Designing an antibody Fv against asparagine synthetase B

This site on asparagine synthetase B from Bacteroidota poses a mixed chemical problem. It is built mostly of loops, where aromatic rings lie among charged side chains, so a binder has to cover nonpolar surface without stranding charges away from water. The structures and the direction of every binding change come from computation, with no measurement to confirm them.

Target, possibly a single domain of the enzyme: MKAMIKSATMVLAAMTISVNAFAQETKKPASPAATATGKIKDANITIAYASPSVKDRKIWGDLVAYDKVWRAGANEATTFETDKDVTVQGKKLPAGKYSFFLVPKESGTWTAVFNKESKQWGAYKYEESKDALRVDVKTKALQTKQETLVYKIDSNGFTMDWDKISVPVEIK

Starting Fv: VH: QITLKESGPTLVKPTQTLTLTCTFSGFSLSDAVATASWIRQPPGKALEWLALINEYDDEKNNPSLKSRLTVTKDTSKNQVVLTMTNMDPVDTATYYCARLYLKLVFDYWGQGTLVTVSS VL: DIQMTQSPSSLSTSVGDRVTITCRASQGIDKSLAWYQQKPGKAPKLLIYEASKLQSGVASRFSGSGSGTDFTFTISSLQPEDVATYFCQQTFEFPLTFGQGTKLEIK

Predicted structure:
Amino acid sequence: MKAMIKSATMVLAAMTISVNAFAQETKKPASPAATATGKIKDANITIAYASPSVKDRKIWGDLVAYDKVWRAGANEATTFETDKDVTVQGKKLPAGKYSFFLVPKESGTWTAVFNKESKQWGAYKYEESKDALRVDVKTKALQTKQETLVYKIDSNGFTMDWDKISVPVEIK
Amino acid sequence: QITLKESGPTLVKPTQTLTLTCTFSGFSLSDAVATASWIRQPPGKALEWLALINEYDDEKNNPSLKSRLTVTKDTSKNQVVLTMTNMDPVDTATYYCARLYLKLVFDYWGQGTLVTVSS
Amino acid sequence: DIQMTQSPSSLSTSVGDRVTITCRASQGIDKSLAWYQQKPGKAPKLLIYEASKLQSGVASRFSGSGSGTDFTFTISSLQPEDVATYFCQQTFEFPLTFGQGTKLEIK
Repeated sequence: MKAMIKSATMVLAAMTISVNAFAQETKKPASPAATATGKIKDANITIAYASPSVKDRKIWGDLVAYDKVWRAGANEATTFETDKDVTVQGKKLPAGKYSFFLVPKESGTWTAVFNKESKQWGAYKYEESKDALRVDVKTKALQTKQETLVYKIDSNGFTMDWDKISVPVEIK
Repeated sequence: QITLKESGPTLVKPTQTLTLTCTFSGFSLSDAVATASWIRQPPGKALEWLALINEYDDEKNNPSLKSRLTVTKDTSKNQVVLTMTNMDPVDTATYYCARLYLKLVFDYWGQGTLVTVSS
Repeated sequence: DIQMTQSPSSLSTSVGDRVTITCRASQGIDKSLAWYQQKPGKAPKLLIYEASKLQSGVASRFSGSGSGTDFTFTISSLQPEDVATYFCQQTFEFPLTFGQGTKLEIK
């Protein structure tokens, strides 16, 4: 309600709540930083990202091109971190911190990419040779537009929702 | 035919706000791996990256200049505008607009404009 | 911030000579380095990216090498039109930073 937590990641934890804070200035960023945290079995998962808004723009096939690697967020590449080995869409991913990308495809089956270079700006320096894992993910249509890009973690994996598309990624 | 050109005042007084416009052609600000960026070079000194604005209207700026910089864009006019507050004589420099592209290189540059800050 | 130290600050040599300019990063940057040429009164021009890859349309006498912290830019046989100032830039992280430049002249 009122108790908005400013400045930095906080210990105050509703597990599925993303907290945005830029403490440096009063100017609000167009794509605020956000973090999703959750537990899948014994693995602690952290997804750090920046959350762009639709702002009446055409997203898929325009602002976000099909068939090209996309940072699945804004600004710095989205990161996916797990403290345990996990199985993603049936394939193993070792414990660690990765950059997370998507390759949007008009067919509706996208590619999810976990890249070993965890610190990079957008997709400017993306190198396929540093991919730890690439898996197919099947998108779903959203009935209600998701204005701001959001990641959510549950017991079965995580989703990225933005505009009218949901991208569920299965993790065991 | 990628081109960029800087325009704006060449003389400002200390404490004033500098506004420079980059007008470009041959690429889009909607591209996820290309954008217009501002760079300056004080006389006899190294080039210094200043700021950029991305396809989502997020700014990224050099932390050494923090709150002094604002970048806005007008996609319909192919323009990116730098605003720099509280100018000081040490800010005297040639100001360039350049395209930041894949691999974080500046592959096209404007001719630059010299901005002198003096009383 | 990553500091880029370029050497020498100026160089005067003869047409046909081999020219070597070095650039040192204050921390490891893999091969994330670019080289630029700027002729007097002209806009900078990208020559080399990712330490050693030649930009399209750039003469083959220009080359680059190195990885980590130490990088070298070479002109195999200097031509009169190569009179310029040359800059390195790290492309590893923001803020993007440049060497101070090397002014190349012909004797």

Binder residues carry H: for the heavy chain or L: for the light chain, and target residues have no prefix. Numbering is sequential along each chain. Every step is made on, and compared with, the running best, initially the starting Fv.

Step 1. What happens with E to Q at position H:59 and L to H at position H:102?

Prediction: The pair is computed to be unfavorable and is dropped. In CDR-H2, the neutral H:Q59 loses the salt bridge to K27. In CDR-H3, H:H102 trades packing against Y124 for a hydrogen bond to its backbone. Either loss could be responsible.

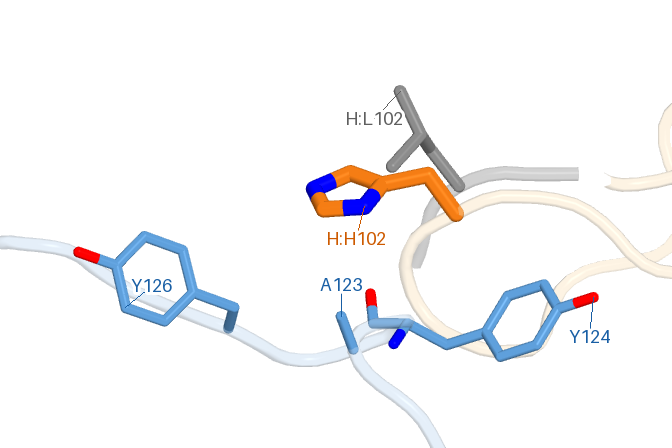
L to H at position H:102, with the old side chain gray, the new one orange, and target residues A123, Y124 and Y126 blue. These views use one predicted model apiece and draw its polar contacts as dashes; the text goes by what most predictions agree on, which may be fewer bonds.

Step 2. How does CDR-L3 take T to D at position L:91 and E to W at position L:93?

Prediction: These mutations are predicted to weaken binding greatly and are set aside. L:D91 adds a salt bridge to K125, while L:W93 gives up one to K119 and lies against E76, K119, Q120 and W121. Elsewhere, H:V33 and H:A34 lose hold of Y124, and H:K60 of E76, which may outweigh the gains.

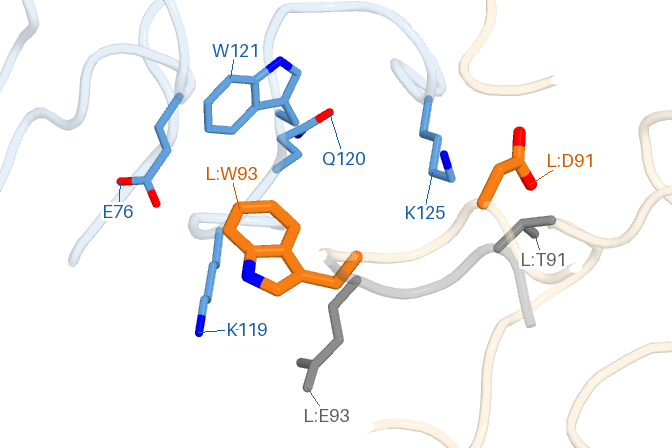
T to D at position L:91 and E to W at position L:93, with E76, K119, W121 and K125.

Step 3. What follows from L to Y at position H:100?

Prediction: The variant is far less likely to bind, by the model, so leucine stays. H:L100 in CDR-H3 rests against Y124. The larger tyrosine may not fit, but no reliable structure of the complex emerges to show this.

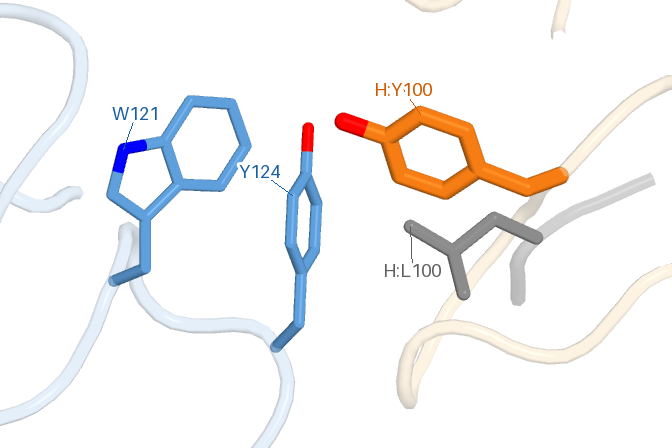
L to Y at position H:100, with W121 and Y124.

Step 4. What about L to I at position H:104?

Prediction: This is computed to be strongly unfavorable, and leucine remains. Both isomers contact Y124 and K125 from CDR-H3, but H:V33 and H:A34 lose their contacts with Y124 as other hydrogen bonds form. Isoleucine branches next to the backbone, which may disturb the fit.

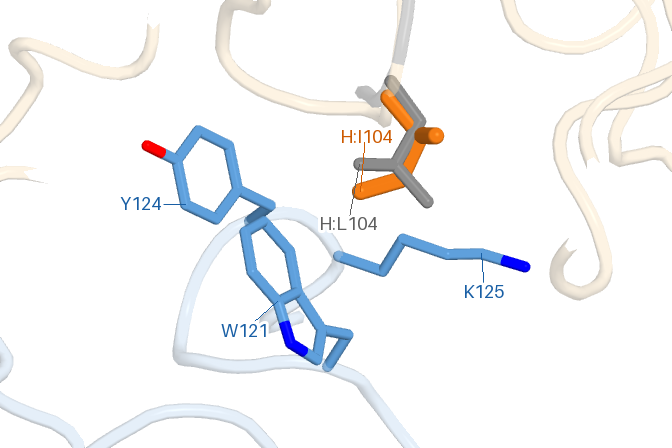
L to I at position H:104, with W121, Y124 and K125.

Step 5. What does T to Y at position L:91 do?

Prediction: It is predicted to impair binding severely and is discarded. The backbone of L:T91 hydrogen-bonds to K125, whereas the tyrosine variant cannot be placed on the target with confidence. Crowding is a possible cause.

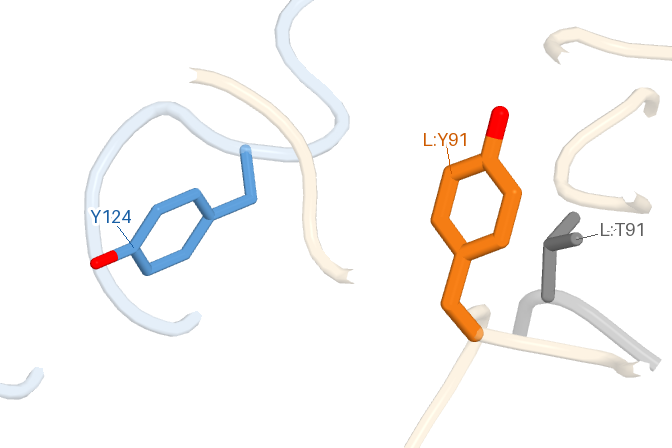
T to Y at position L:91, with Y124.

Step 6. How does V to M at position H:33 fare?

Prediction: It is predicted to improve binding and enters the running best. Both side chains meet Y124 from CDR-H1, but the longer, flexible methionine may fit the ring better. H:T35 now hydrogen-bonds to Y124 in place of H:A34, and the backbones of H:A32 and D62 pair up. Meanwhile H:D31 comes near the like-charged D62, H:N54 loses its bond to N75, and H:E55 its salt bridge to R71.

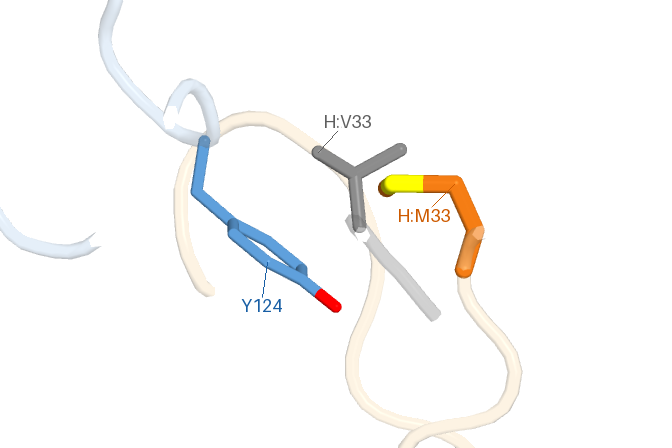
V to M at position H:33, with Y124 and the old binder laid onto the new pose.

Step 7. What comes of Y to I at position H:101?

Prediction: The mutation is predicted to be harmful and is left out. Either residue only grazes Y124 from CDR-H3, and contacts are gained elsewhere, so the contacts do not explain the result.

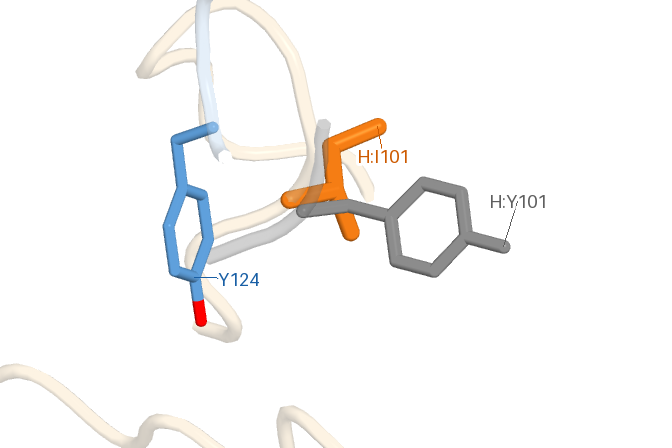
Y to I at position H:101, with Y124.

Step 8. What is the effect of D to Q at position H:31?

Prediction: It is predicted to strengthen binding and is carried forward. H:Q31 in CDR-H1 makes only faint contact with D62 and L63, so the benefit probably comes from removing the aspartate's repulsion with D62. H:D58 also settles against S31, while H:L100 slips off Y124.

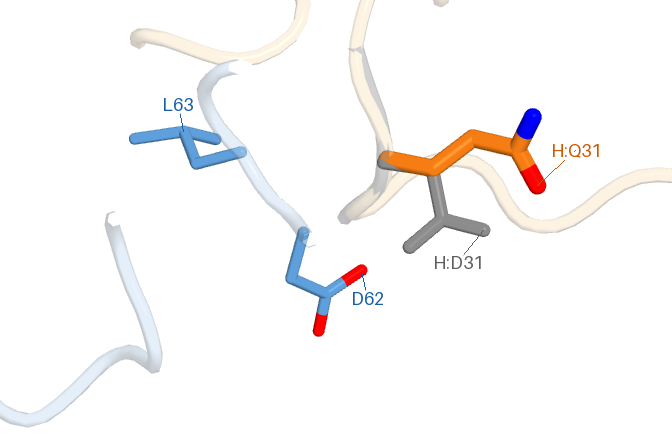
D to Q at position H:31, with D62 and L63.

Step 9. What happens with T to F at position L:91?

Prediction: This is computed to be unfavorable, so threonine stays. L:F91 retains the backbone hydrogen bond to K125 and adds packing against it. These contacts leave the decline unexplained, although the tyrosine result also suggests that rings fit poorly here.

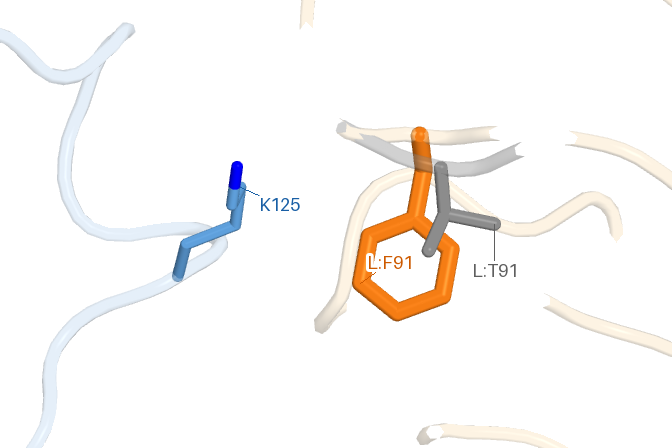
T to F at position L:91, with K125.

Step 10. What does S to L at position H:30 do?

Prediction: It is predicted to be harmless, with no clear gain, and is not kept. Serine skims D62 and L63 from CDR-H1, while leucine leans on R57, a contact that seems to add little.

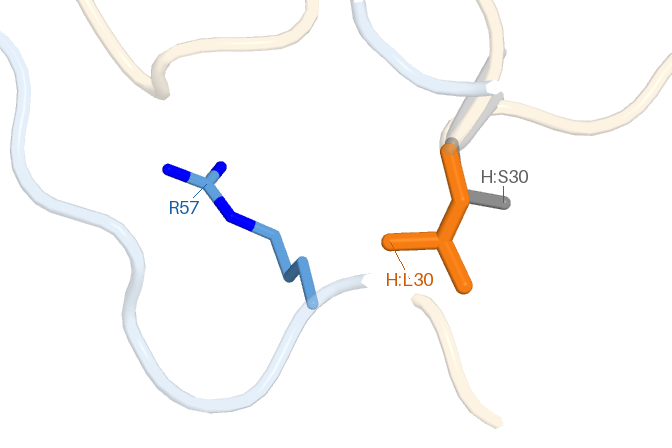
S to L at position H:30, with R57.

Step 11. What about S to Y at position H:30 with D to V at position H:57?

Prediction: The pair is predicted to weaken binding and is dropped. H:Y30 hardly reaches L63, and H:V57 in CDR-H2 only brushes A30 and R57. Losing the salt bridge from H:D57 to K55 is a plausible cause, but neither mutation is tested alone.

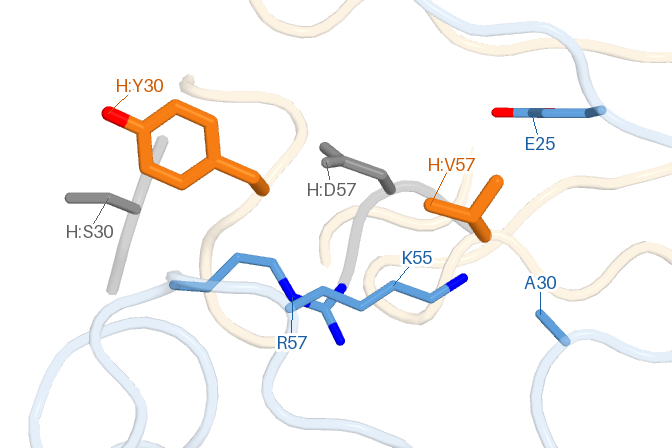
S to Y at position H:30 and D to V at position H:57, with A30, K55 and R57.

Step 12. How does L to M at position H:104 fare?

Prediction: It is computed to be neutral, and leucine stays. Methionine covers W121, Y124 and K125 as leucine does. Neither branches next to the backbone, which may be why both suit this position better than isoleucine.

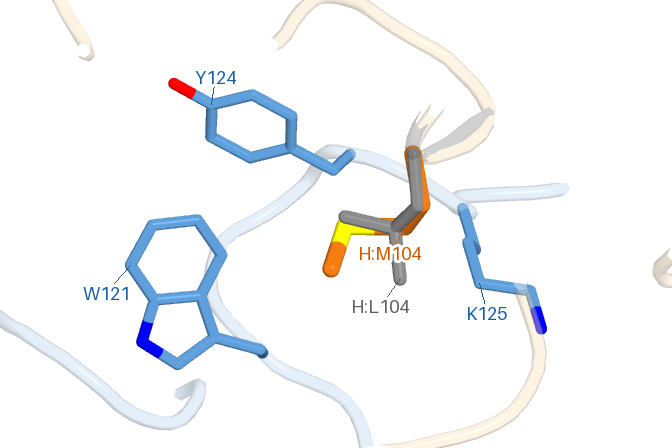
L to M at position H:104, with W121, Y124 and K125.

Step 13. What follows from N to D at position H:54 and Y to G at position H:101?

Prediction: Together they are predicted to be helpful, and both join the running best. In CDR-H2, H:N54 only skirts R71, N75 and W121, whereas H:D54 forms a salt bridge with R71. Nearby, H:Y56 gains contacts with R71 and the G73 backbone. H:G101, like the tyrosine, scarcely meets Y124, but it may let its loop relax, so the credit cannot be assigned to either mutation.

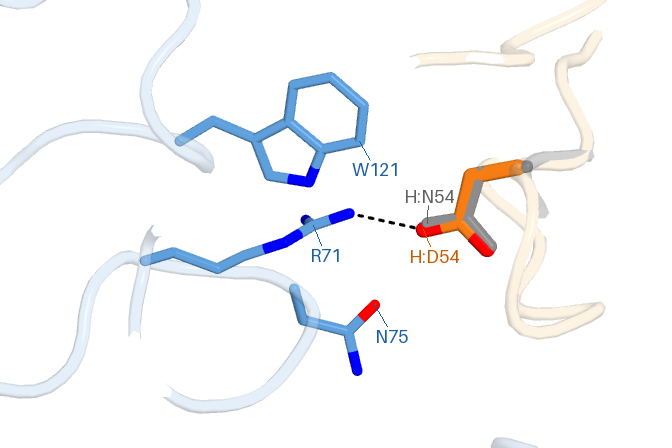
N to D at position H:54, with R71, N75 and W121.

Step 14. What comes of D to R at position H:54 and T to K at position L:91?

Prediction: This variant is much less likely to bind, by the model, and is discarded. H:R54 reaches W121 but replaces the salt bridge with a positive charge beside R71. L:K91 loses the bond to K125, and H:A32 lets go of D62, V64 and A65. Repulsion at either mutated site may contribute.

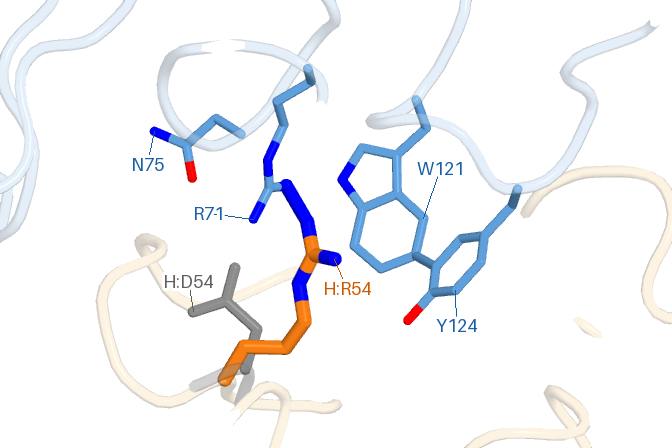
D to R at position H:54, with R71, N75, W121 and Y124.

Step 15. What is the effect of L to W at position H:102?

Prediction: Binding is predicted to stay about the same, and leucine is retained. Tryptophan also lies against Y124, while H:L100 loses contact with that residue. The extra bulk seems tolerated but unrewarded.

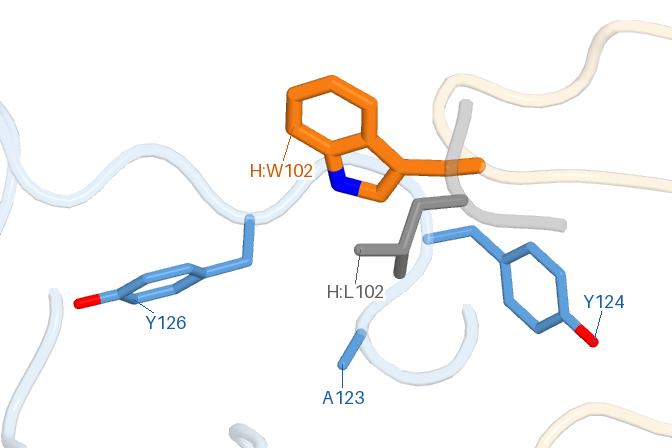
L to W at position H:102, with A123, Y124 and Y126.

Step 16. What does M to K at position H:33 do?

Prediction: It is predicted to impair binding, so methionine stays. Lysine gives up the packing on Y124 and finds no lasting partner, and H:A32 parts from A65. Its length is similar, but its charged tip probably suits this nonpolar contact poorly.

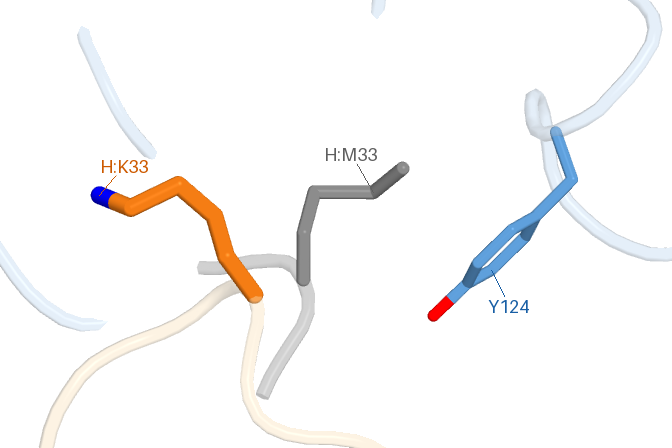
M to K at position H:33, with Y124.

Step 17. How does Y to R at position H:56 fare?

Prediction: It is computed to be highly unfavorable and is rejected. H:Y56 in CDR-H2 nests among P52, L63, R71 and A74 and hydrogen-bonds to W70 and the G73 backbone. Arginine loses all of this and puts a like charge near R71, which likely explains the decline. The salt bridge from H:D57 to K55 also breaks.

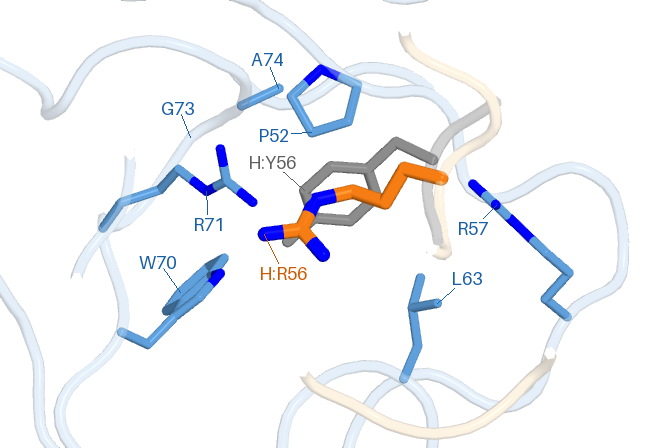
Y to R at position H:56, with P52, L63, W70, R71, G73 and A74.

The overall best is the design from step 13, which differs from the start by H:Q31, H:M33, H:D54 and H:G101. Its interface is modelled with confidence, and the mutations together are predicted to strengthen binding greatly.

Final Fv: VH: QITLKESGPTLVKPTQTLTLTCTFSGFSLSQAMATASWIRQPPGKALEWLALIDEYDDEKNNPSLKSRLTVTKDTSKNQVVLTMTNMDPVDTATYYCARLGLKLVFDYWGQGTLVTVSS VL: DIQMTQSPSSLSTSVGDRVTITCRASQGIDKSLAWYQQKPGKAPKLLIYEASKLQSGVASRFSGSGSGTDFTFTISSLQPEDVATYFCQQTFEFPLTFGQGTKLEIK

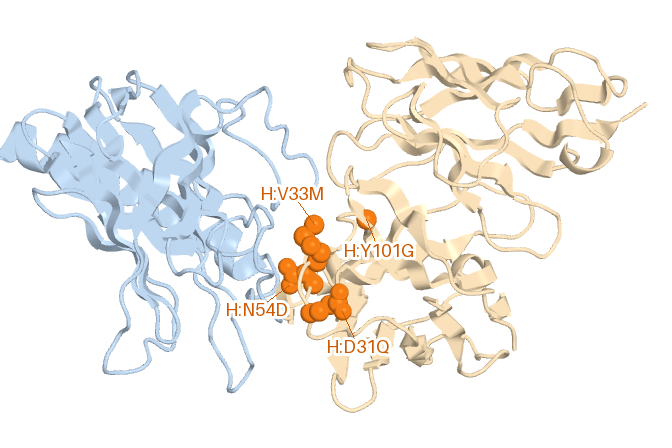
The whole final complex, with the target pale blue, the binder pale orange, and side chains that differ from the start as orange spheres.

Against this target, the predictions favor nonpolar cover for W121 and Y124: methionine at H:33, leucine at H:100, leucine or tryptophan at H:102, and leucine or methionine at H:104, supported by H:L52 and L:F94. They also favor an acidic CDR-H2 built around H:Y56, with H:D54 and H:E55 facing R71, H:D57 facing K55 and H:E59 facing K27. The case for these acids, and for glycine at H:101, rests on modelled contacts and paired mutations.

Elsewhere the predictions prefer a neutral residue at H:31, beside D62, and the small threonine at L:91, beside K125. They argue against positive charge near R71 or at H:33, aromatic rings at L:91, tyrosine at H:100, and isoleucine at H:101 or H:104.